# A nanobody against a deazaflavin-dependent oxidoreductase

Our target was a nitroreductase family deazaflavin-dependent oxidoreductase from Terrabacteria group bacterium ANGP1. The site took in its first helix and the loop that follows, along with neighbouring strands, loops and helices.

The target sequence was: MADWNASVIDDFHAKRGKGIGPWGDNLLLLTTRGAKSGQLRTTPLVYHRDGERYVIAASKGGAPTHPGWYHNLVKYRAAEIEVGTEKFKVRATPIPKGVERDRLYEAHGNVFAGFRDYPKKTKRIIPVVILERIR

We started from this 118-residue nanobody: QVQLVQSGGGLVQAGGSLRLSCAASVRLDSNIPRGWYRQAPGKQRELVADIYNASNAYYADSGKGRFTISRDNAKNTVYLQMNRLKPEDTAVYYCHARDVYDLEEGAWGQGTQVTVSS

The two are predicted to dock like this:
């Protein structure tokens, strides 16, 4: 299957991770190991900073199921991200529900208001994932 | 919520040309990736061309140099111009528009058959 995000990923690299379409400087590339396949897959995702931590949301456009990359992070709890021109390993902490999830998801919507619409489309609670750089 | 309606396609002789169109039911941001994919019988769906913005168009090797993707933002429409068609280009062609923030999500068009005879 062709890479659905090939054009965005190439633009990300050409622009050194900044000024990317409607996402501006708040796009990262997440590389996860597939939970079933074991194969690596890279997905561009909107993020916000929570101090030194990177936060992503498993919104999947408001679809009724979690995205594949979320399941991969639940299984492996580690990934690689590219932010700007830096590529590094991260520890992933899924936050599927609760007060901390609510706080981080609200903060995500403060950066991009469209995230507030996704919960209206689904009964699932949209998880967030905290990504922390591993030295 | 977003509906993509395709037009164009049909039967054409090898060496001929076709223009596929894909209109969105609502205005989409000019920075939303739009793409054309195809699926031949017994094969997996594959990327043909992808357009992110005015400066970033990608073409799979199978159509590079023969196919041109373009968009008309005033009409909410993307086009695939296919020239010098070959029998190997026979497939159902699908357009796609991505979700703004969840780029692996989006809408698909209904599909348009392209048949190239020789």

Every structure and every effect on binding here was computed rather than measured, so take them as plausible estimates. Numbering runs sequentially along each chain, without an antibody numbering scheme. In each trial, a script mutated the best design so far, which I'll call the parent sequence.

## The CDR1 and CDR3 loops

Trial 1 made the mutation I32T in CDR1, and predicted binding was improved. Neither isoleucine nor the smaller, more polar threonine was in consistent touch with the target, so direct contact didn't explain the gain. Elsewhere, binder D50 gained a hydrogen bond to the backbone of target S7, and binder V100 settled against target W23, while binder E104 lost its hydrogen bond to target T43. Perhaps threonine changed how the loops sat. I32T was carried forward into the parent sequence.

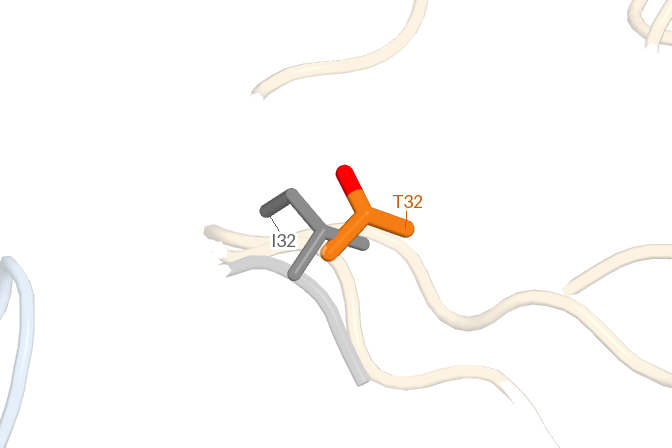
I32T is shown with the old side chain in gray and the new one in orange; target residues, blue in these close-ups, were too distant to draw here. Only one of the repeated predictions is pictured each time, with dashes for its possible hydrogen bonds; the text counts only contacts that most of the models share.

Trial 2, L103T in CDR3, scored far below the parent sequence. Leucine had rested against target W23 and P44, with its backbone hydrogen-bonded to target N5. With threonine, the nanobody could not be placed reliably on the target. A tryptophan and a proline offer nonpolar surfaces, and threonine was probably too short and too polar to cover them.

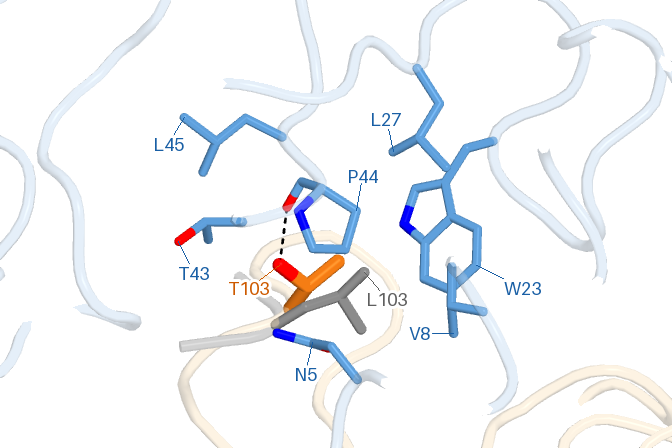
L103T is shown with target residues including N5, V8, W23 and P44.

## CDR2 and the target's first helix

In trial 3, the CDR2 mutation Y52L reduced predicted binding. Tyrosine had spanned target S7, V8, D11, G21 and W23, forming hydrogen bonds with D11 and the backbone of G21. Leucine reached only D11 and W23, and its side chain cannot form hydrogen bonds. The likely lesson was that bridging the helix and the following loop took a broad ring with a polar tip.

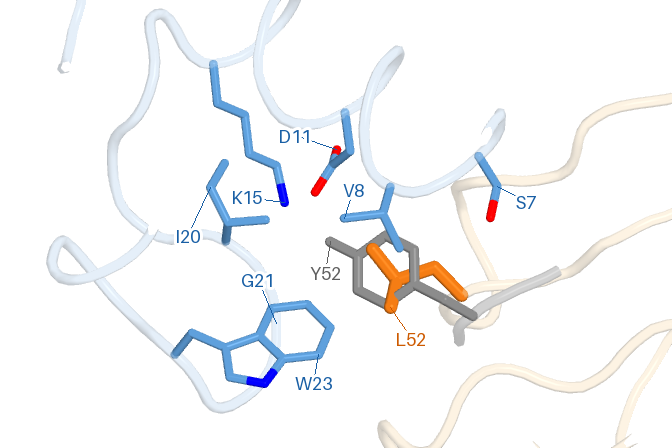
Y52L is shown with target residues including S7, V8, D11, G21 and W23.

Trial 4 tried Y58D, further along CDR2, and it scored below the parent sequence. The tyrosine had lain across target A6, S7 and D10, whereas aspartate only grazed A6 and S7. Binder D50 also lost its hydrogen bond to the backbone of target S7. Losing the ring's cover of the helix was the probable cost, and a negative charge near target D10 may have added to it.

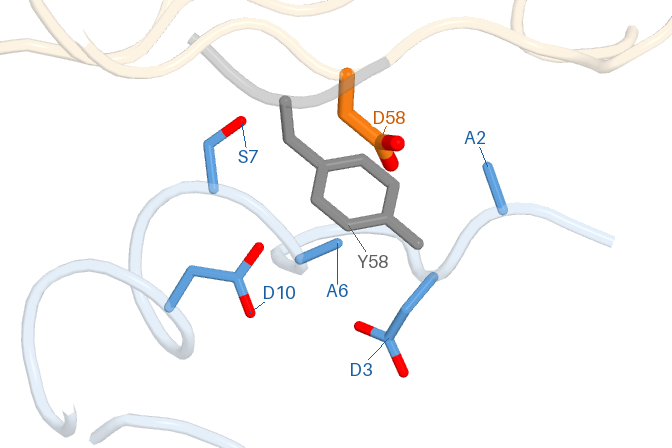
Y58D is shown with target A2, D3, A6, S7 and D10.

## CDR1 beside the target's glycine–proline loop

With N31H in trial 5, predicted binding was reduced. This CDR1 asparagine had leaned on target P22, and histidine touched both G21 and P22. So the larger side chain reached more of the target without any benefit, a result the contacts didn't explain.

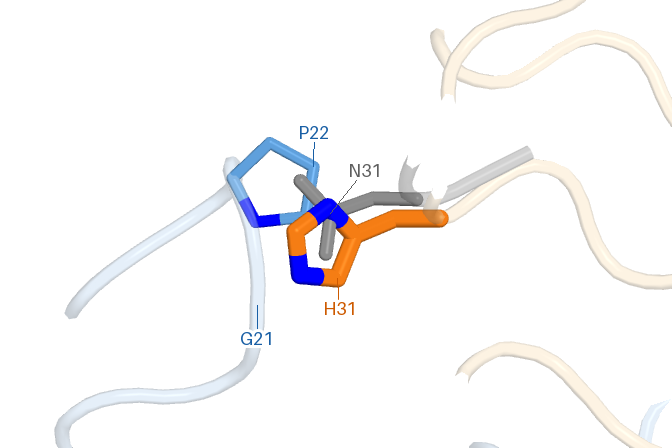
N31H is shown beside target G21 and P22.

Trial 6, N31K, also scored below the parent sequence. Lysine kept the contact with target P22, but CDR2 changed: binder D50 and Y52 lost their hydrogen bonds to the backbones of target S7 and G21, respectively. The long, charged side chain may have unsettled its neighbours, although some contacts were gained elsewhere.

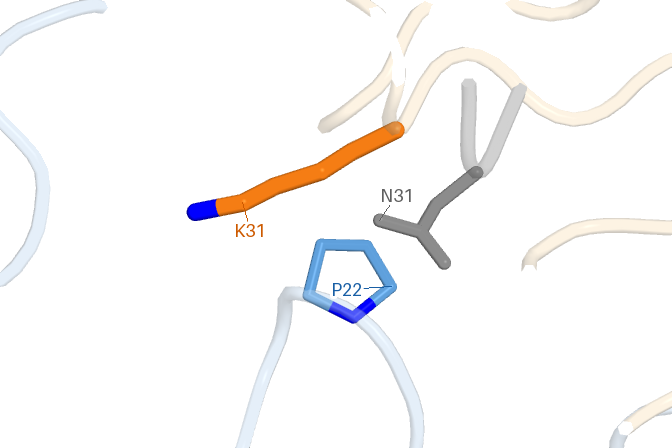
N31K is shown beside target P22.

Trial 7 brought N31F, which reduced predicted binding. Aromatic rings often stack well on proline, yet phenylalanine lost the contact that asparagine had made with target P22 and found no lasting replacement. Binder V100 also came away from target W23. Apparently a bulky nonpolar ring was not easily accommodated here.

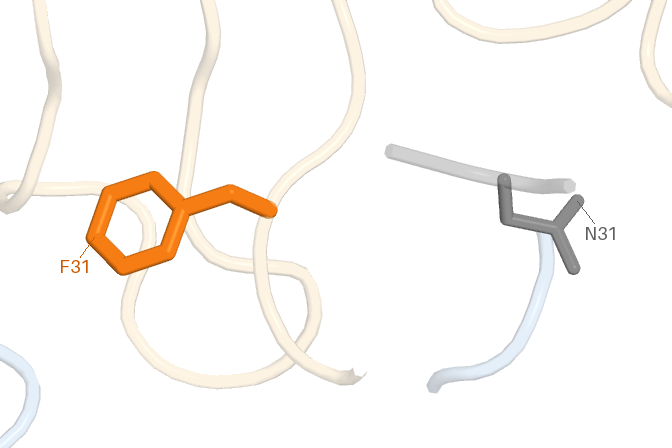
N31F is shown with the old binder laid onto the new pose and no target residue near enough to draw.

## Along CDR2

In trial 8, N56P scored below the parent sequence. Asparagine had touched target D11, and proline gave up that contact. The hydrogen bonds from binder D50 and Y52 to the backbones of target S7 and G21 disappeared as well. Proline restricts the backbone and lacks an amide hydrogen, so it may have bent CDR2 away from its preferred shape.

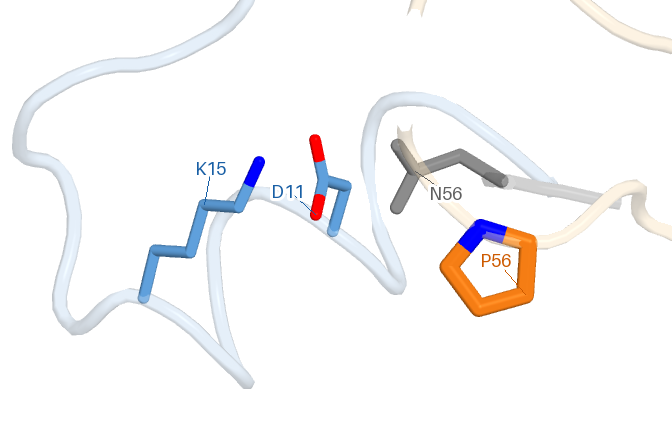
N56P is shown with target D11 and K15.

The mutation in trial 9 was I51T, and predicted binding was reduced. Isoleucine had only brushed target S7, and threonine made no persistent contact. Nearby, though, binder Y52 lost its hydrogen bond to target G21, while binder N56 and Y58 parted from target D11 and A6, respectively. This position usually points into a nanobody's core, so isoleucine may have braced CDR2 from behind.

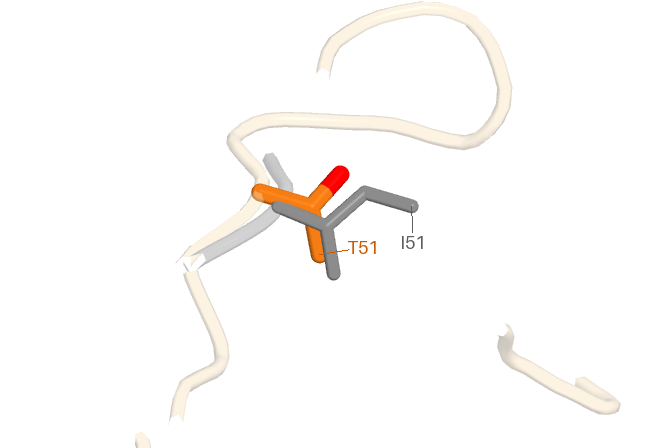
I51T is shown with the old binder superimposed on the new pose and no target residue within drawing distance.

## CDR3 around target W23

Trial 10 made V100I in CDR3, and it scored above the parent sequence. Both residues hydrogen-bonded to target W23 through their backbone, but isoleucine, although larger, lost valine's packing against that ring. Meanwhile, binder D102 gained close contact with target S59. The extra carbon may have adjusted the loop's shape, though the contacts left the reason uncertain. V100I joined I32T in the parent sequence.

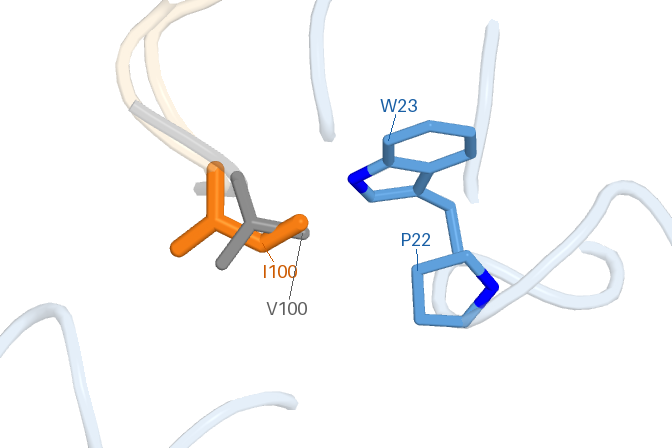
V100I is shown with target P22 and W23.

Trial 11 applied L103T to this new parent sequence, and predicted binding was greatly reduced. Leucine had still been seated against target W23 and P44, with its backbone hydrogen bond to target N5, and threonine again left no trustworthy model of the complex. Seeing this with either valine or isoleucine at binder position 100 suggested that the leucine was an anchor.

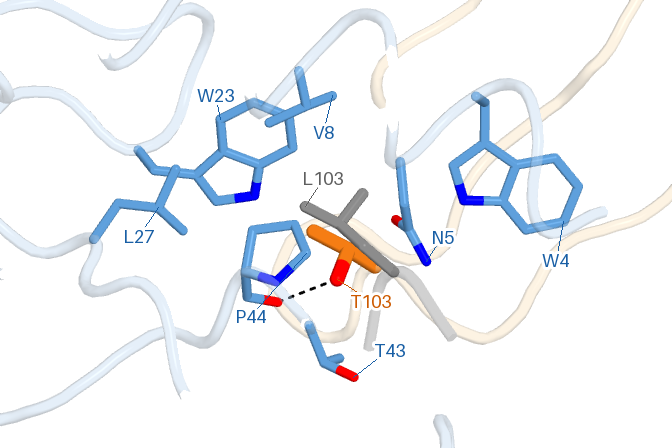
L103T is shown with target residues including W4, N5, W23 and P44.

## CDR1 and CDR2 at the rim

D29S, the CDR1 mutation in trial 12, scored below the parent sequence. Neither aspartate nor serine held a contact with the target. Binder Y37 even gained contact with target W4, and binder N56 a hydrogen bond to target D11, so the contacts didn't account for the drop.

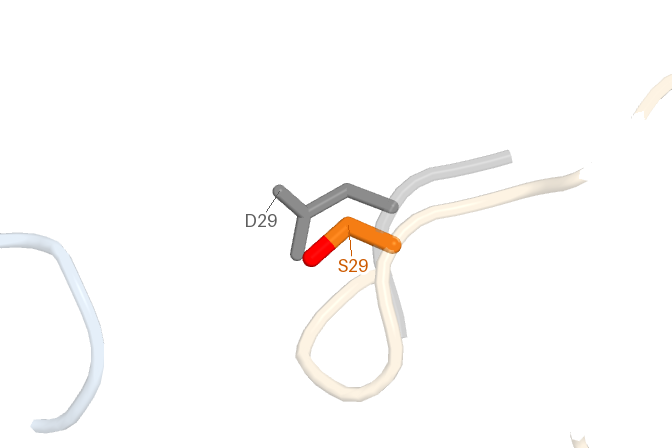
D29S is shown with no target residue close enough to draw.

In trial 13, Y58G in CDR2 reduced predicted binding. Tyrosine had covered target A6 and S7, while glycine, with no side chain, scarcely reached S7. New hydrogen bonds from binder Y37 and R98 to the start of the target chain did not make up the difference. As with aspartate earlier, the simplest reading was that the helix needed the ring lying across it.

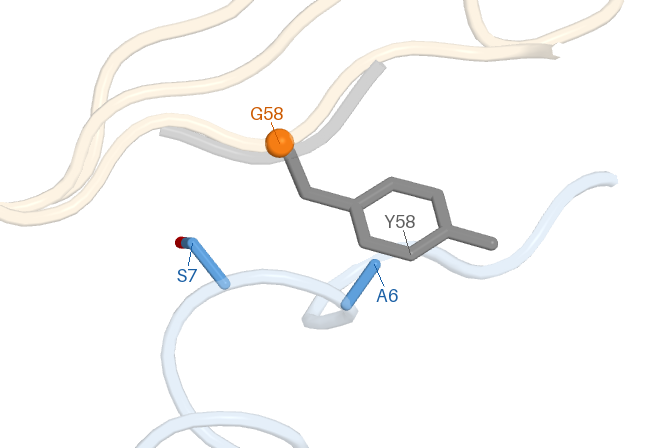
Y58G is shown with target A6 and S7.

## The target's aromatic patch and the adjoining loop

Trial 14 tested Y101F in CDR3, and the design scored below the parent sequence. Tyrosine had nestled among target W23, F112, G114, F115 and Y118, and phenylalanine kept all of these except W23. Next door, binder D102 lost packing against target S59 and Y118. Only a hydroxyl had been removed, and although no hydrogen bond was seen for it, it may have helped position the ring.

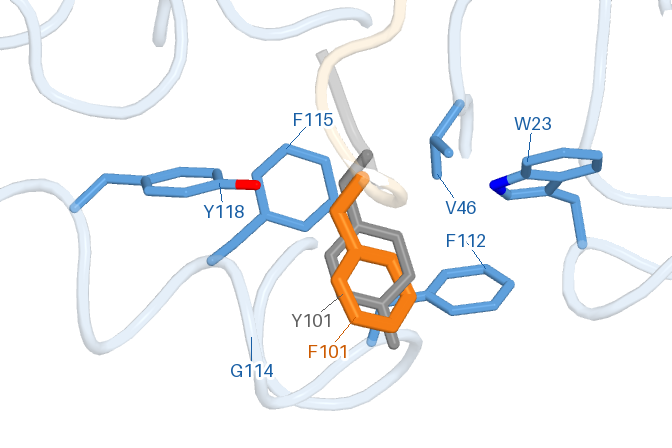
Y101F is shown with target W23, V46, F112, G114, F115 and Y118.

Trial 15, N31L in CDR1, scored far below the parent sequence. Leucine lost asparagine's contact with target P22. Binder T32 and P33 now met target W23 and V8, respectively, while binder D50 lost its hydrogen bonds to the backbones of target A6 and S7, suggesting that the nanobody had shifted. Histidine, lysine, phenylalanine and leucine are all bulkier than asparagine, so a compact polar residue may simply have fitted best.

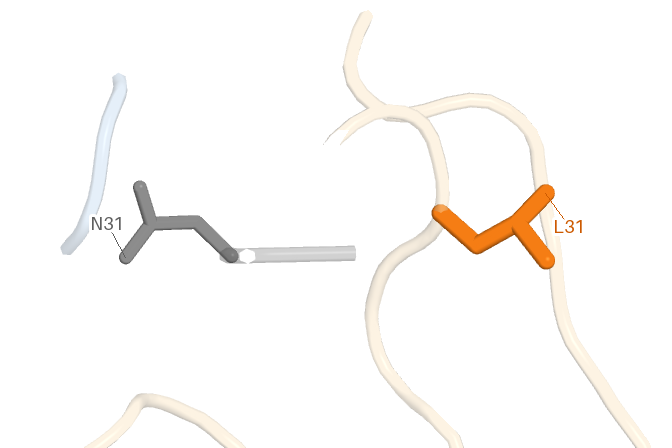
N31L is shown with the old binder laid onto the new pose and no target residue close enough to appear.

## The whole interface

The best design carried I32T and V100I. It scored far above the starting nanobody, and its interface was predicted with moderate confidence.

Its sequence was: QVQLVQSGGGLVQAGGSLRLSCAASVRLDSNTPRGWYRQAPGKQRELVADIYNASNAYYADSGKGRFTISRDNAKNTVYLQMNRLKPEDTAVYYCHARDIYDLEEGAWGQGTQVTVSS

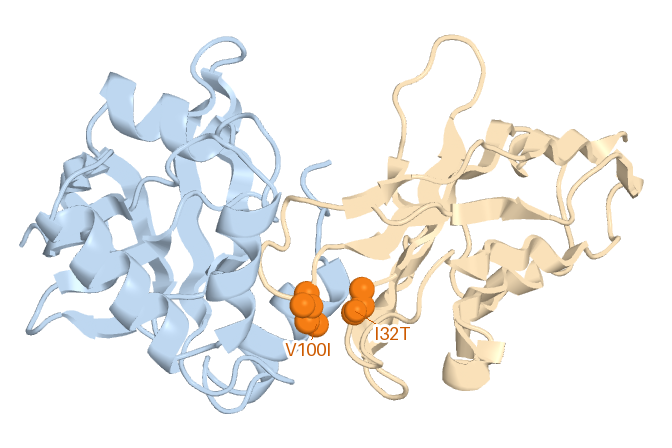
The whole final complex is shown with the target in pale blue, the binder in pale orange, and the side chains changed by I32T and V100I as orange spheres.

So what did this target want from a binder? In CDR3, the predictions favored a hydrophobic leucine at 103 against target W23 and P44, and a tyrosine at 101 in the aromatic patch. In CDR2, they favored tyrosine at 52 to bridge helix and loop, and tyrosine at 58 to cover the helix. Binder D50, D99, D102 and E104 supplied modelled hydrogen bonds, and binder R98 and W108 lay against target W4, but no trial tested those positions.

Around that core, the predictions favored threonine at binder position 32 and isoleucine at 100, probably through their effects on loop shape, along with keeping N31, D29 and I51. They argued against bulkier residues at 31, proline at 56, trimming the interface tyrosines and, especially, trading the leucine at 103 for a short polar side chain such as threonine.